# Mutating an antibody Fv against a Marvinvirus HNH nuclease protein

The target was the HNH nuclease domain-containing protein from Marvinvirus.

Target sequence: MNEQRCTVLVRRRAGSLDPGLDEHSEYLPCEVCGKYAKNLERHHRQFRSRGGLWVPSNILLLCPVCHLSATEEREWTREYGMNVSERQVPEEVPVKLWHEPRMVCLHDDGSFTPAIL

Starting Fv, with heavy (HC) and light (LC) chains each numbered sequentially: VH: EVQLLESGGGLVQPGGSLRLSCAASGFTDIVISDSWVRQAPGKGLEWVSSIYTSSGSIYYADSVKGRFTISRDNSKNTLYLQMNSLRAEDTAVYYCARHVVGKDEDGEWKQVWGQGTTVTVSS VL: QAVLTQPASLSASPGASASLTCTLRSGISIDPNQVYWYQQKPGSPPQYLLRYFFPFFKQQGSGVPSRFSGSKDASANAGILLISGLQSEDEADYYCMIQPSAGQVFGGGTKLTVL

Structure prediction before any mutation:
């Protein structure tokens, strides 16, 4: 999937809680902390240098603070599923979204479902 | 401006039923979840149930699972708690609480609580 | 299951600081949990004070004075609410809460007395 189509799906997912938002909205919430911003960054859960692709299951829309934490690979970011190793499949690694009580699995169509343990 | 108002509490015999309501008004922020939290006389807070906006997922405390049902009617901006097979230990003030987040750059998390409605279960 | 333990009571003088602890007593670490704090005055519902995850992932409730702050003590597996410059209106019950799974877990509460 190309970067542009992935970005559309990821932005649509990030705004899905509010029916007034879409992929074109100026402000969207960070997918981890929920802070609304217009300078959100697209984070590869599995880094590009480690084979990570432009697909919605591998991309989180993050504020600069959360993105920096994930880039530094802090312990809590792995527990939140923000980092995926080169041997893992991003779609199978649960992530903690700010508006969900359970961790979810992200899908390449831009949807998400509750993670099954 | 924003308000949650509980109603439907009262005195009921063990084994009886009550339906609590929580009317919401004045909310313009994003609603994350609605919850019921109870407080027995002289005791602490106990979570009862929650409903989440995005997933629609519903969760219950083990102590009420199978007896209580949470629901939300968006057309009436009202949260409900149907309580069946009531026991003396269900006696408490029942609060509804709403988690919201602002749509601005600060993304402020807020939690709004109602004033509570009293449920008394006694023989 | 997760159990949050708080001291039942704490006393401190006006102008002093109070440190309210909230200890998680299970196989579950406090580190990946956001700790929420609530104040409750007699006859009133609880009010949200703040949440704390780590120093750059925290949020003060609307209108809550900056003298209220959160932190964690990882070695004690605990969240902490610090109230500095205590005022008489700070006398209340204080509850912590975490959401380690789909459910919410409240501590038993601490009654803070300001003498």
């Amino acid at each position: 999937m190309n970067e542009q189509r992935c970005t559309v799906l990821v932005r649509r997912r990030a705004g899905s809680l509010d029916p007034g938002l879409d992929e074109h909205s100026e402000y969207l919430p960070c997918e981890v902390c929920g802070k609304y911003a217009k300078n959100l960054e697209r984070h590869h859960r599995q880094f590009r240098s480690r084979g990570g692709l432009w697909v919605p299951s591998n991309i989180l829309l993050l504020c600069p603070v959360c993105h920096l934490s994930a880039t530094e690979e802090r312990e809590w970011t792995r527990e939140y599923g923000m980092n995926v190793s080169e041997r893992q499949v991003p779609e199978e690694v649960p992530v903690k979204l700010w508006h969900e009580p359970r961790m979810v699995c992200l899908h390449d169509d831009g949807s998400f479902t509750p993670a099954i343990l | 401006e924003v308000q949650l108002l509980e109603s439907g509490g009262g005195l009921v015999q063990p084994g009886g039923s009550l339906r609590l309501s929580c009317a919401a008004s004045g909310f313009t922020d994003i609603v994350i979840s609605d919850s019921w939290v109870r407080q027995a006389p002289g005791k602490g807070l106990e979570w009862v149930s929650s409903i989440y906006t995005s997933s629609g997922s519903i969760y219950y405390a083990d102590s009420v699972k199978g007896r209580f049902t949470i629901s939300r009617d968006n057309s009436k901006n009202t949260l409900y708690l149907q309580m069946n097979s009531l026991r003396a230990e269900d006696t408490a003030v029942y609060y509804c609480a709403r988690h919201v987040v602002g749509k601005d750059e600060d993304g402020e998390w807020k939690q709004v609580w109602g004033q509570g409605t009293t449920v008394t279960v006694s023989s | 299951q997760a159990v949050l333990t708080q001291p039942a009571s704490l006393s401190a003088s006006p102008g002093a600081s109070a440190s309210l602890t909230c200890t998680l007593r299970s196989g579950i670490s406090i580190d990946p949990n956001q700790v929420y704090w609530y104040q409750q005055k007699p006859g009133s519902p609880p009010q949200y004070l703040l949440r704390y995850f780590f120093p750059f992932f925290k949020q003060q409730g609307s209108g809550v004075p900056s003298r209220f702050s959160g932190s964690k003590d990882a070695s004690a597996n605990a969240g902490i609410l610090l109230i500095s410059g205590l005022q008489s209106e700070d006398e209340a019950d204080y509850y912590c809460m975490i959401q380690p799974s789909a459910g919410q877990v409240f501590g038993g509460g601490t009654k803070l007395t300001v003498l």

All structures and effects on binding came from computational prediction, and none was measured.

## The heavy-chain loops and CDR-L1

Design 1 introduced HC S55→D in CDR-H2 and HC K103→E in CDR-H3, and it underperformed the starting Fv in silico. Both mutations made the binder more negative, but neither Fv could be placed reliably on the target, so contacts could not explain the result.

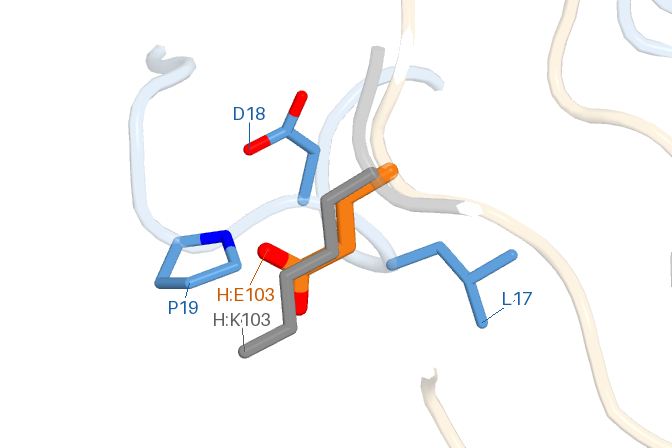
HC K103→E near target L17, D18 and P19, with the old binder laid onto the new pose, the old side chain gray, the new one orange and target residues blue. Only one of the repeated predictions is pictured each time, with dashes for its possible hydrogen bonds; some don't hold up in repeat predictions, and the text doesn't count them.

Design 2, also made from the start, paired HC I30→V in CDR-H1 with LC P32→K in CDR-L1 and outperformed it in silico. A well-defined complex emerged, in which HC V30 rested against target L17 and D18 while the positive LC K32 formed a salt bridge with target E79. Either the smaller hydrophobic side chain or the charge pair could have helped, and both were carried forward.

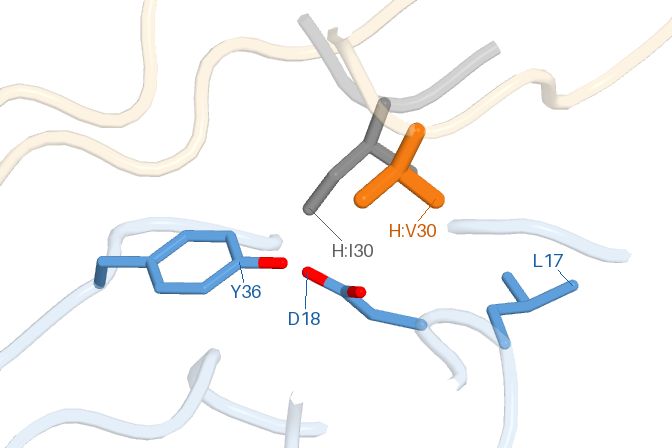
HC I30→V beside target L17, D18 and Y36.

Design 3 combined HC S54→F and S55→K in CDR-H2 with LC F56→L in CDR-L2. It underperformed the best design so far by a wide margin, and its placement became uncertain. Both serines had hydrogen-bonded to target E100, whereas LC F56 had only grazed target V65. Replacing two small hydroxyl side chains with bulky ones was the likelier cause, even though lysine might have seemed a good partner for glutamate.

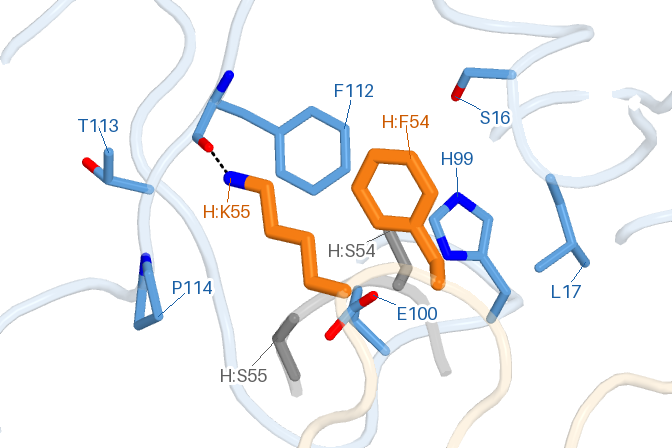
HC S54→F and S55→K with target residues including L17, H99, E100 and F112.

With HC K103→R in CDR-H3 and LC D31→S and K32→P in CDR-L1, design 4 outperformed design 2 in silico. HC R103 preserved the lysine's salt bridge to target D18 and also reached target Y36, an aromatic partner well suited to arginine's flat guanidinium group. The restored LC P32 gave up the salt bridge to target E79 but stayed against that residue, and its backbone hydrogen-bonded to target Y80. LC position 31 made no lasting contact in either form. All three mutations were kept, and although their effects could not be separated, the LC lysine was evidently dispensable here.

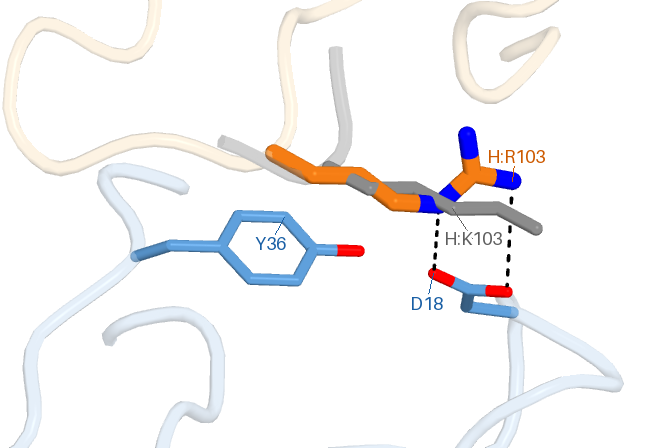
HC K103→R beside target D18 and Y36.

Design 5 carried HC Y59→D in CDR-H2 and LC R51→K in the framework, and it performed about as well as design 4. The tyrosine's packing against target P101 and R102 gave way to a salt bridge with R102. LC position 51 lost a faint contact with target C33, and LC F57 came away from target V32. The new charge pair may have just offset the lost packing, and neither mutation was kept.

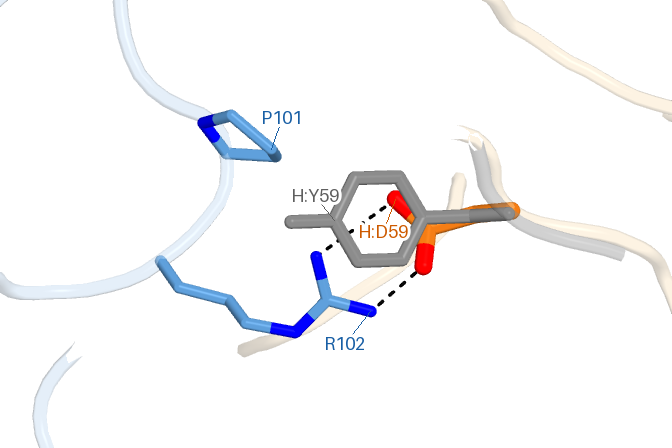
HC Y59→D beside target P101 and R102.

## CDR-L2, CDR-H3 and neighboring loops

In design 6, LC F54→M and F56→W in CDR-L2 accompanied LC S101→V in CDR-L3, and the set underperformed in silico. LC F54 had lain against target W76, which methionine only brushed. The larger LC W56 made fuller contact with target V65, while LC position 101 stayed at the fringe of target P101. Weaker packing on W76 plausibly outweighed the added contact.

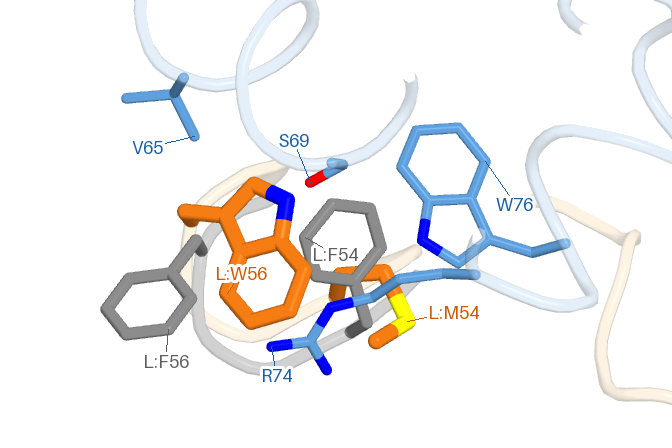
LC F56→W and F54→M with target V65, S69, R74 and W76.

A single CDR-H3 mutation, HC V101→M, gave design 7, which outperformed design 4 in silico. Valine had reached only target W98, but the longer, flexible methionine also covered target G34 and Y36. HC W109 stopped packing against W98, yet spanning this largely aromatic patch apparently more than compensated. This became the best design so far.

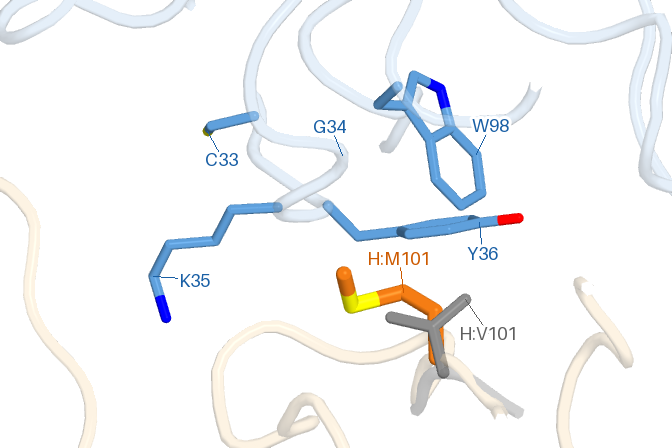
HC V101→M among target C33, G34, K35, Y36 and W98.

Design 8 added HC S57→D in CDR-H2, HC G102→L in CDR-H3 and LC F54→Y in CDR-L2, and it underperformed design 7. HC D57 gained a salt bridge to target R102 but sat near the like-charged target E100, and HC S55 lost its backbone hydrogen bond to E100. HC L102 only skimmed target Y36, as glycine had, although HC D104 gained a backbone hydrogen bond there. LC Y54 still lay against target W76. Disturbance around E100 was one reasonable explanation, and the loss of glycine's flexibility was another.

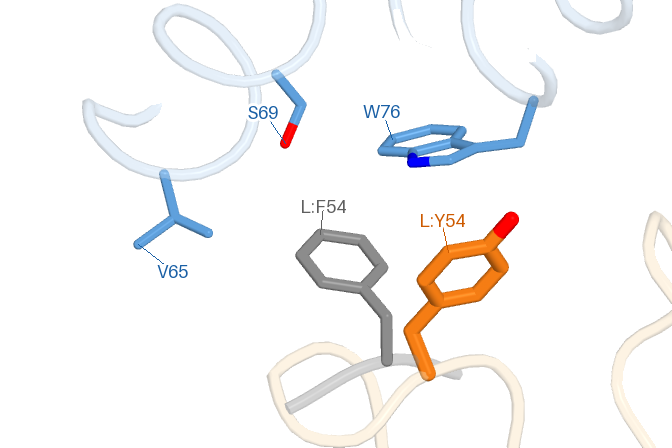
LC F54→Y near target V65, S69 and W76.

Design 9 changed only LC P55→D in CDR-L2 and came out roughly level with the best design so far. Neither residue held a contact with the target, which fitted the lack of effect. Proline was retained.

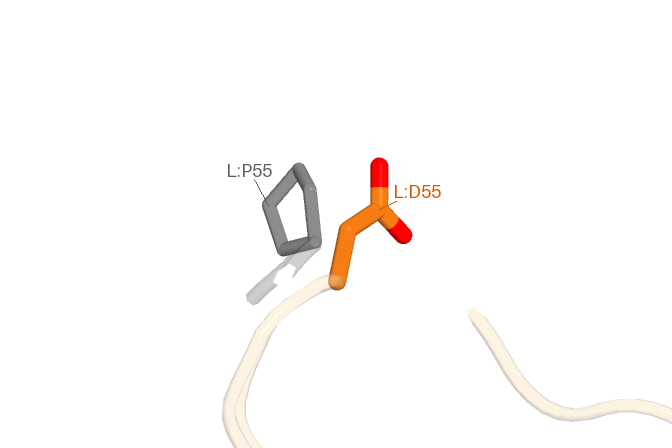
LC P55→D, with no target residue close enough to be drawn.

HC S54→G in CDR-H2, LC P32→A in CDR-L1 and LC F53→L in CDR-L2 made up design 10, which about matched design 7 in silico. Glycine lost the serine's hydrogen bond to target E100. Alanine kept the backbone bond to target Y80 without packing on E79, and leucine held target Y80 but not W76. LC A102 meanwhile gained contact with target R102. Smaller side chains thus seemed tolerable in this combination, but they were not adopted.

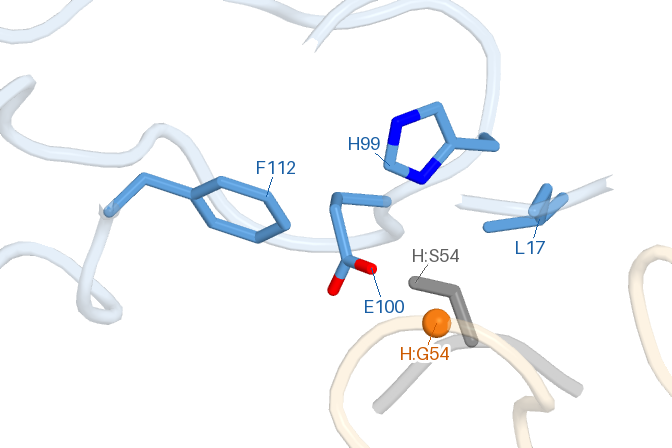
HC S54→G near target L17, H99, E100 and F112.

## Around target W98, W76 and P101

Design 11 brought HC I32→F in CDR-H1 together with HC W109→Y in CDR-H3. It underperformed severely in silico and yielded no reliable complex. HC I32 had packed against target W98, while HC W109 had only lightly touched target C33. A rigid phenyl ring may have been too large beside W98, though the tryptophan could also have been supporting the shape of CDR-H3.

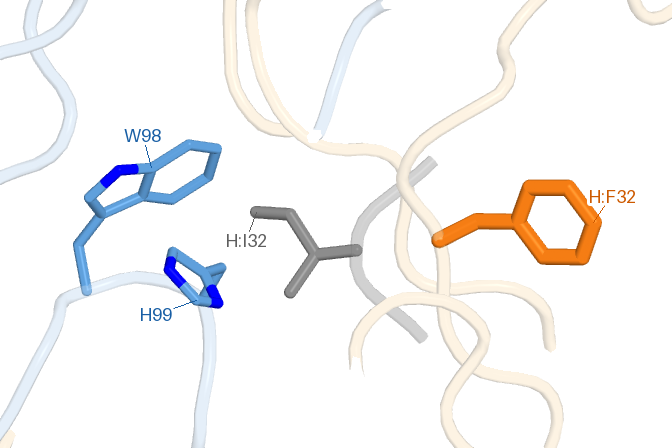
HC I32→F beside target W98 and H99.

For design 12, LC I30→V in CDR-L1 and LC F54→L in CDR-L2 made no appreciable difference in silico. LC position 30 remained out of contact, LC L54 maintained the packing against target W76, and HC W109 regained contact with target W98. An aromatic ring therefore appeared unnecessary at LC position 54, provided the side chain still met W76. Design 7 stayed the best design so far.

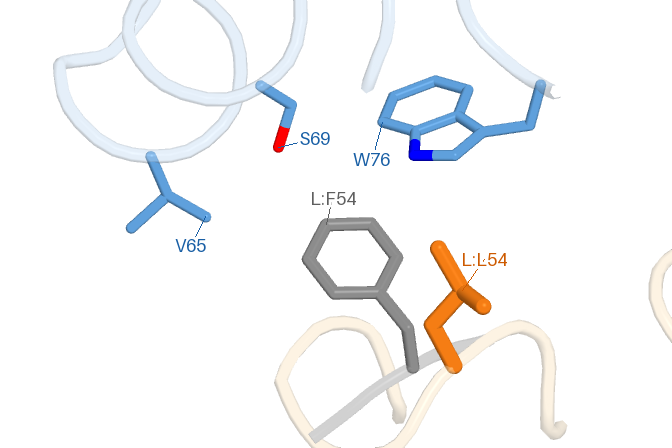
LC F54→L near target V65, S69 and W76.

Design 13 tested LC A102→L alone in CDR-L3 and underperformed design 7. Alanine had just grazed target P101, whereas leucine pressed against target R102. The added contact did not itself explain the decline, although a bulky nonpolar group might have hindered solvation of the arginine.

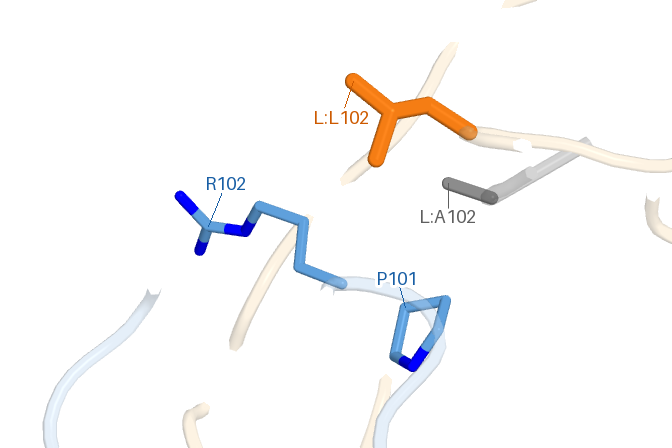
LC A102→L beside target P101 and R102.

## Around target C66, Y80 and Y36

Design 14 altered each light-chain loop, with LC Q34→W in CDR-L1, F57→L in CDR-L2 and S101→N in CDR-L3, and it outperformed design 7 in silico. LC L57 kept the phenylalanine's contacts with target C33 and C66 and added V65, suggesting that a branched side chain fitted this nonpolar patch better. LC position 34 still had no stable contact, and LC position 101 still only brushed target P101, but indirect contributions from either could not be excluded. All three were carried forward.

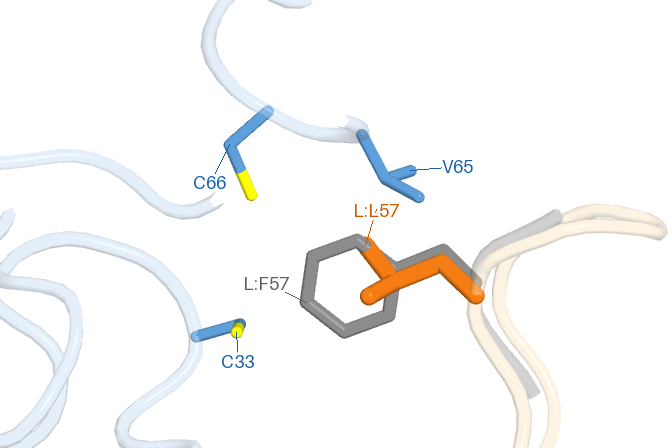
LC F57→L among target C33, V65 and C66.

Design 15, with HC G102→A in CDR-H3 and LC F53→L in CDR-L2, underperformed the best design so far. LC F53 had spanned target W76 and Y80, but leucine scarcely reached Y80, and both LC F54 and L57 lost their packing on target V65. HC position 102 stayed in marginal contact with target Y36. A loosened CDR-L2 may have been responsible. However, the same leucine had been tolerated in design 10, so the lost glycine or the different surrounding sequence probably mattered too.

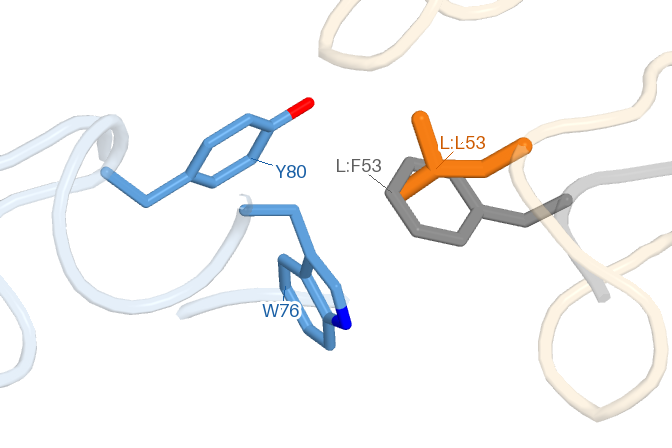
LC F53→L beside target W76 and Y80.

In design 16, HC R103→I and D106→Q in CDR-H3 were joined by LC P32→W in CDR-L1. The result greatly underperformed design 14 in silico and could not be positioned with confidence. Isoleucine could not reproduce the salt bridge to target D18, and tryptophan may have crowded the proline's site at target E79 and Y80. HC D106 had made only glancing contact with target K35, making it a less obvious cause.

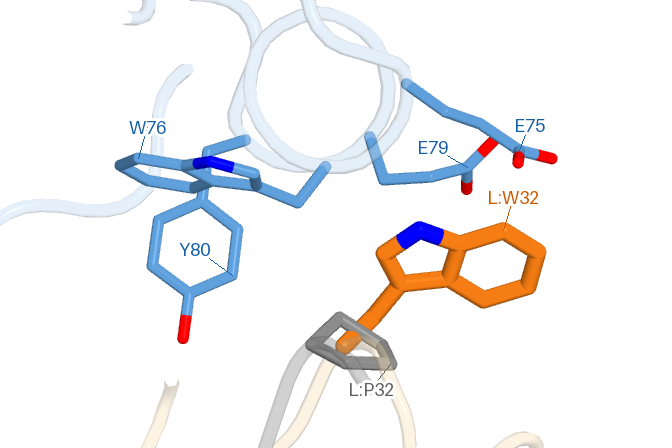
LC P32→W near target E75, W76, E79 and Y80.

## The whole interface

Design 14 was the best overall and far outperformed the start in silico, with a confidently predicted interface. It carried HC I30→V, V101→M and K103→R, together with LC D31→S, Q34→W, F57→L and S101→N.

Final sequence: VH: EVQLLESGGGLVQPGGSLRLSCAASGFTDVVISDSWVRQAPGKGLEWVSSIYTSSGSIYYADSVKGRFTISRDNSKNTLYLQMNSLRAEDTAVYYCARHVMGRDEDGEWKQVWGQGTTVTVSS VL: QAVLTQPASLSASPGASASLTCTLRSGISISPNWVYWYQQKPGSPPQYLLRYFFPFLKQQGSGVPSRFSGSKDASANAGILLISGLQSEDEADYYCMIQPNAGQVFGGGTKLTVL

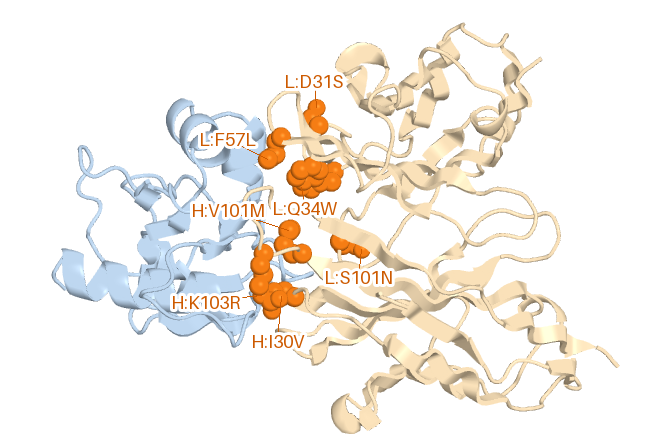
The final complex, with the target pale blue, the binder pale orange and side chains that differ from the start shown as orange spheres.

In the heavy chain, the predictions favored a long, flexible hydrophobic residue at position 101 across target G34, Y36 and W98, the only gain traced to a single mutation. They also favored designs with a positive residue at HC 103, where arginine met both target D18 and Y36. Modest aliphatic side chains suited HC 30, against target L17 and D18, and HC 32, against target W98. Small hydroxyl residues at HC 54 and 55 served target E100, while HC Y52 and Y59 covered target P101 and HC E105 hydrogen-bonded to target Y27.

In the light chain, the predictions favored hydrophobic packing from CDR-L2: phenylalanine at 53 against target W76 and Y80, phenylalanine or leucine at 54 against W76, and leucine at 57 against target C33, V65 and C66. A compact residue at LC 32 allowed a backbone hydrogen bond to target Y80.

The predictions disfavored leucine at LC 102. On the less certain evidence of combined mutations, they also disfavored large aromatics at HC 32, HC 54 or LC 32, charged replacements at HC 55 or 57, loss of HC G102, and removal of the positive charge at HC 103.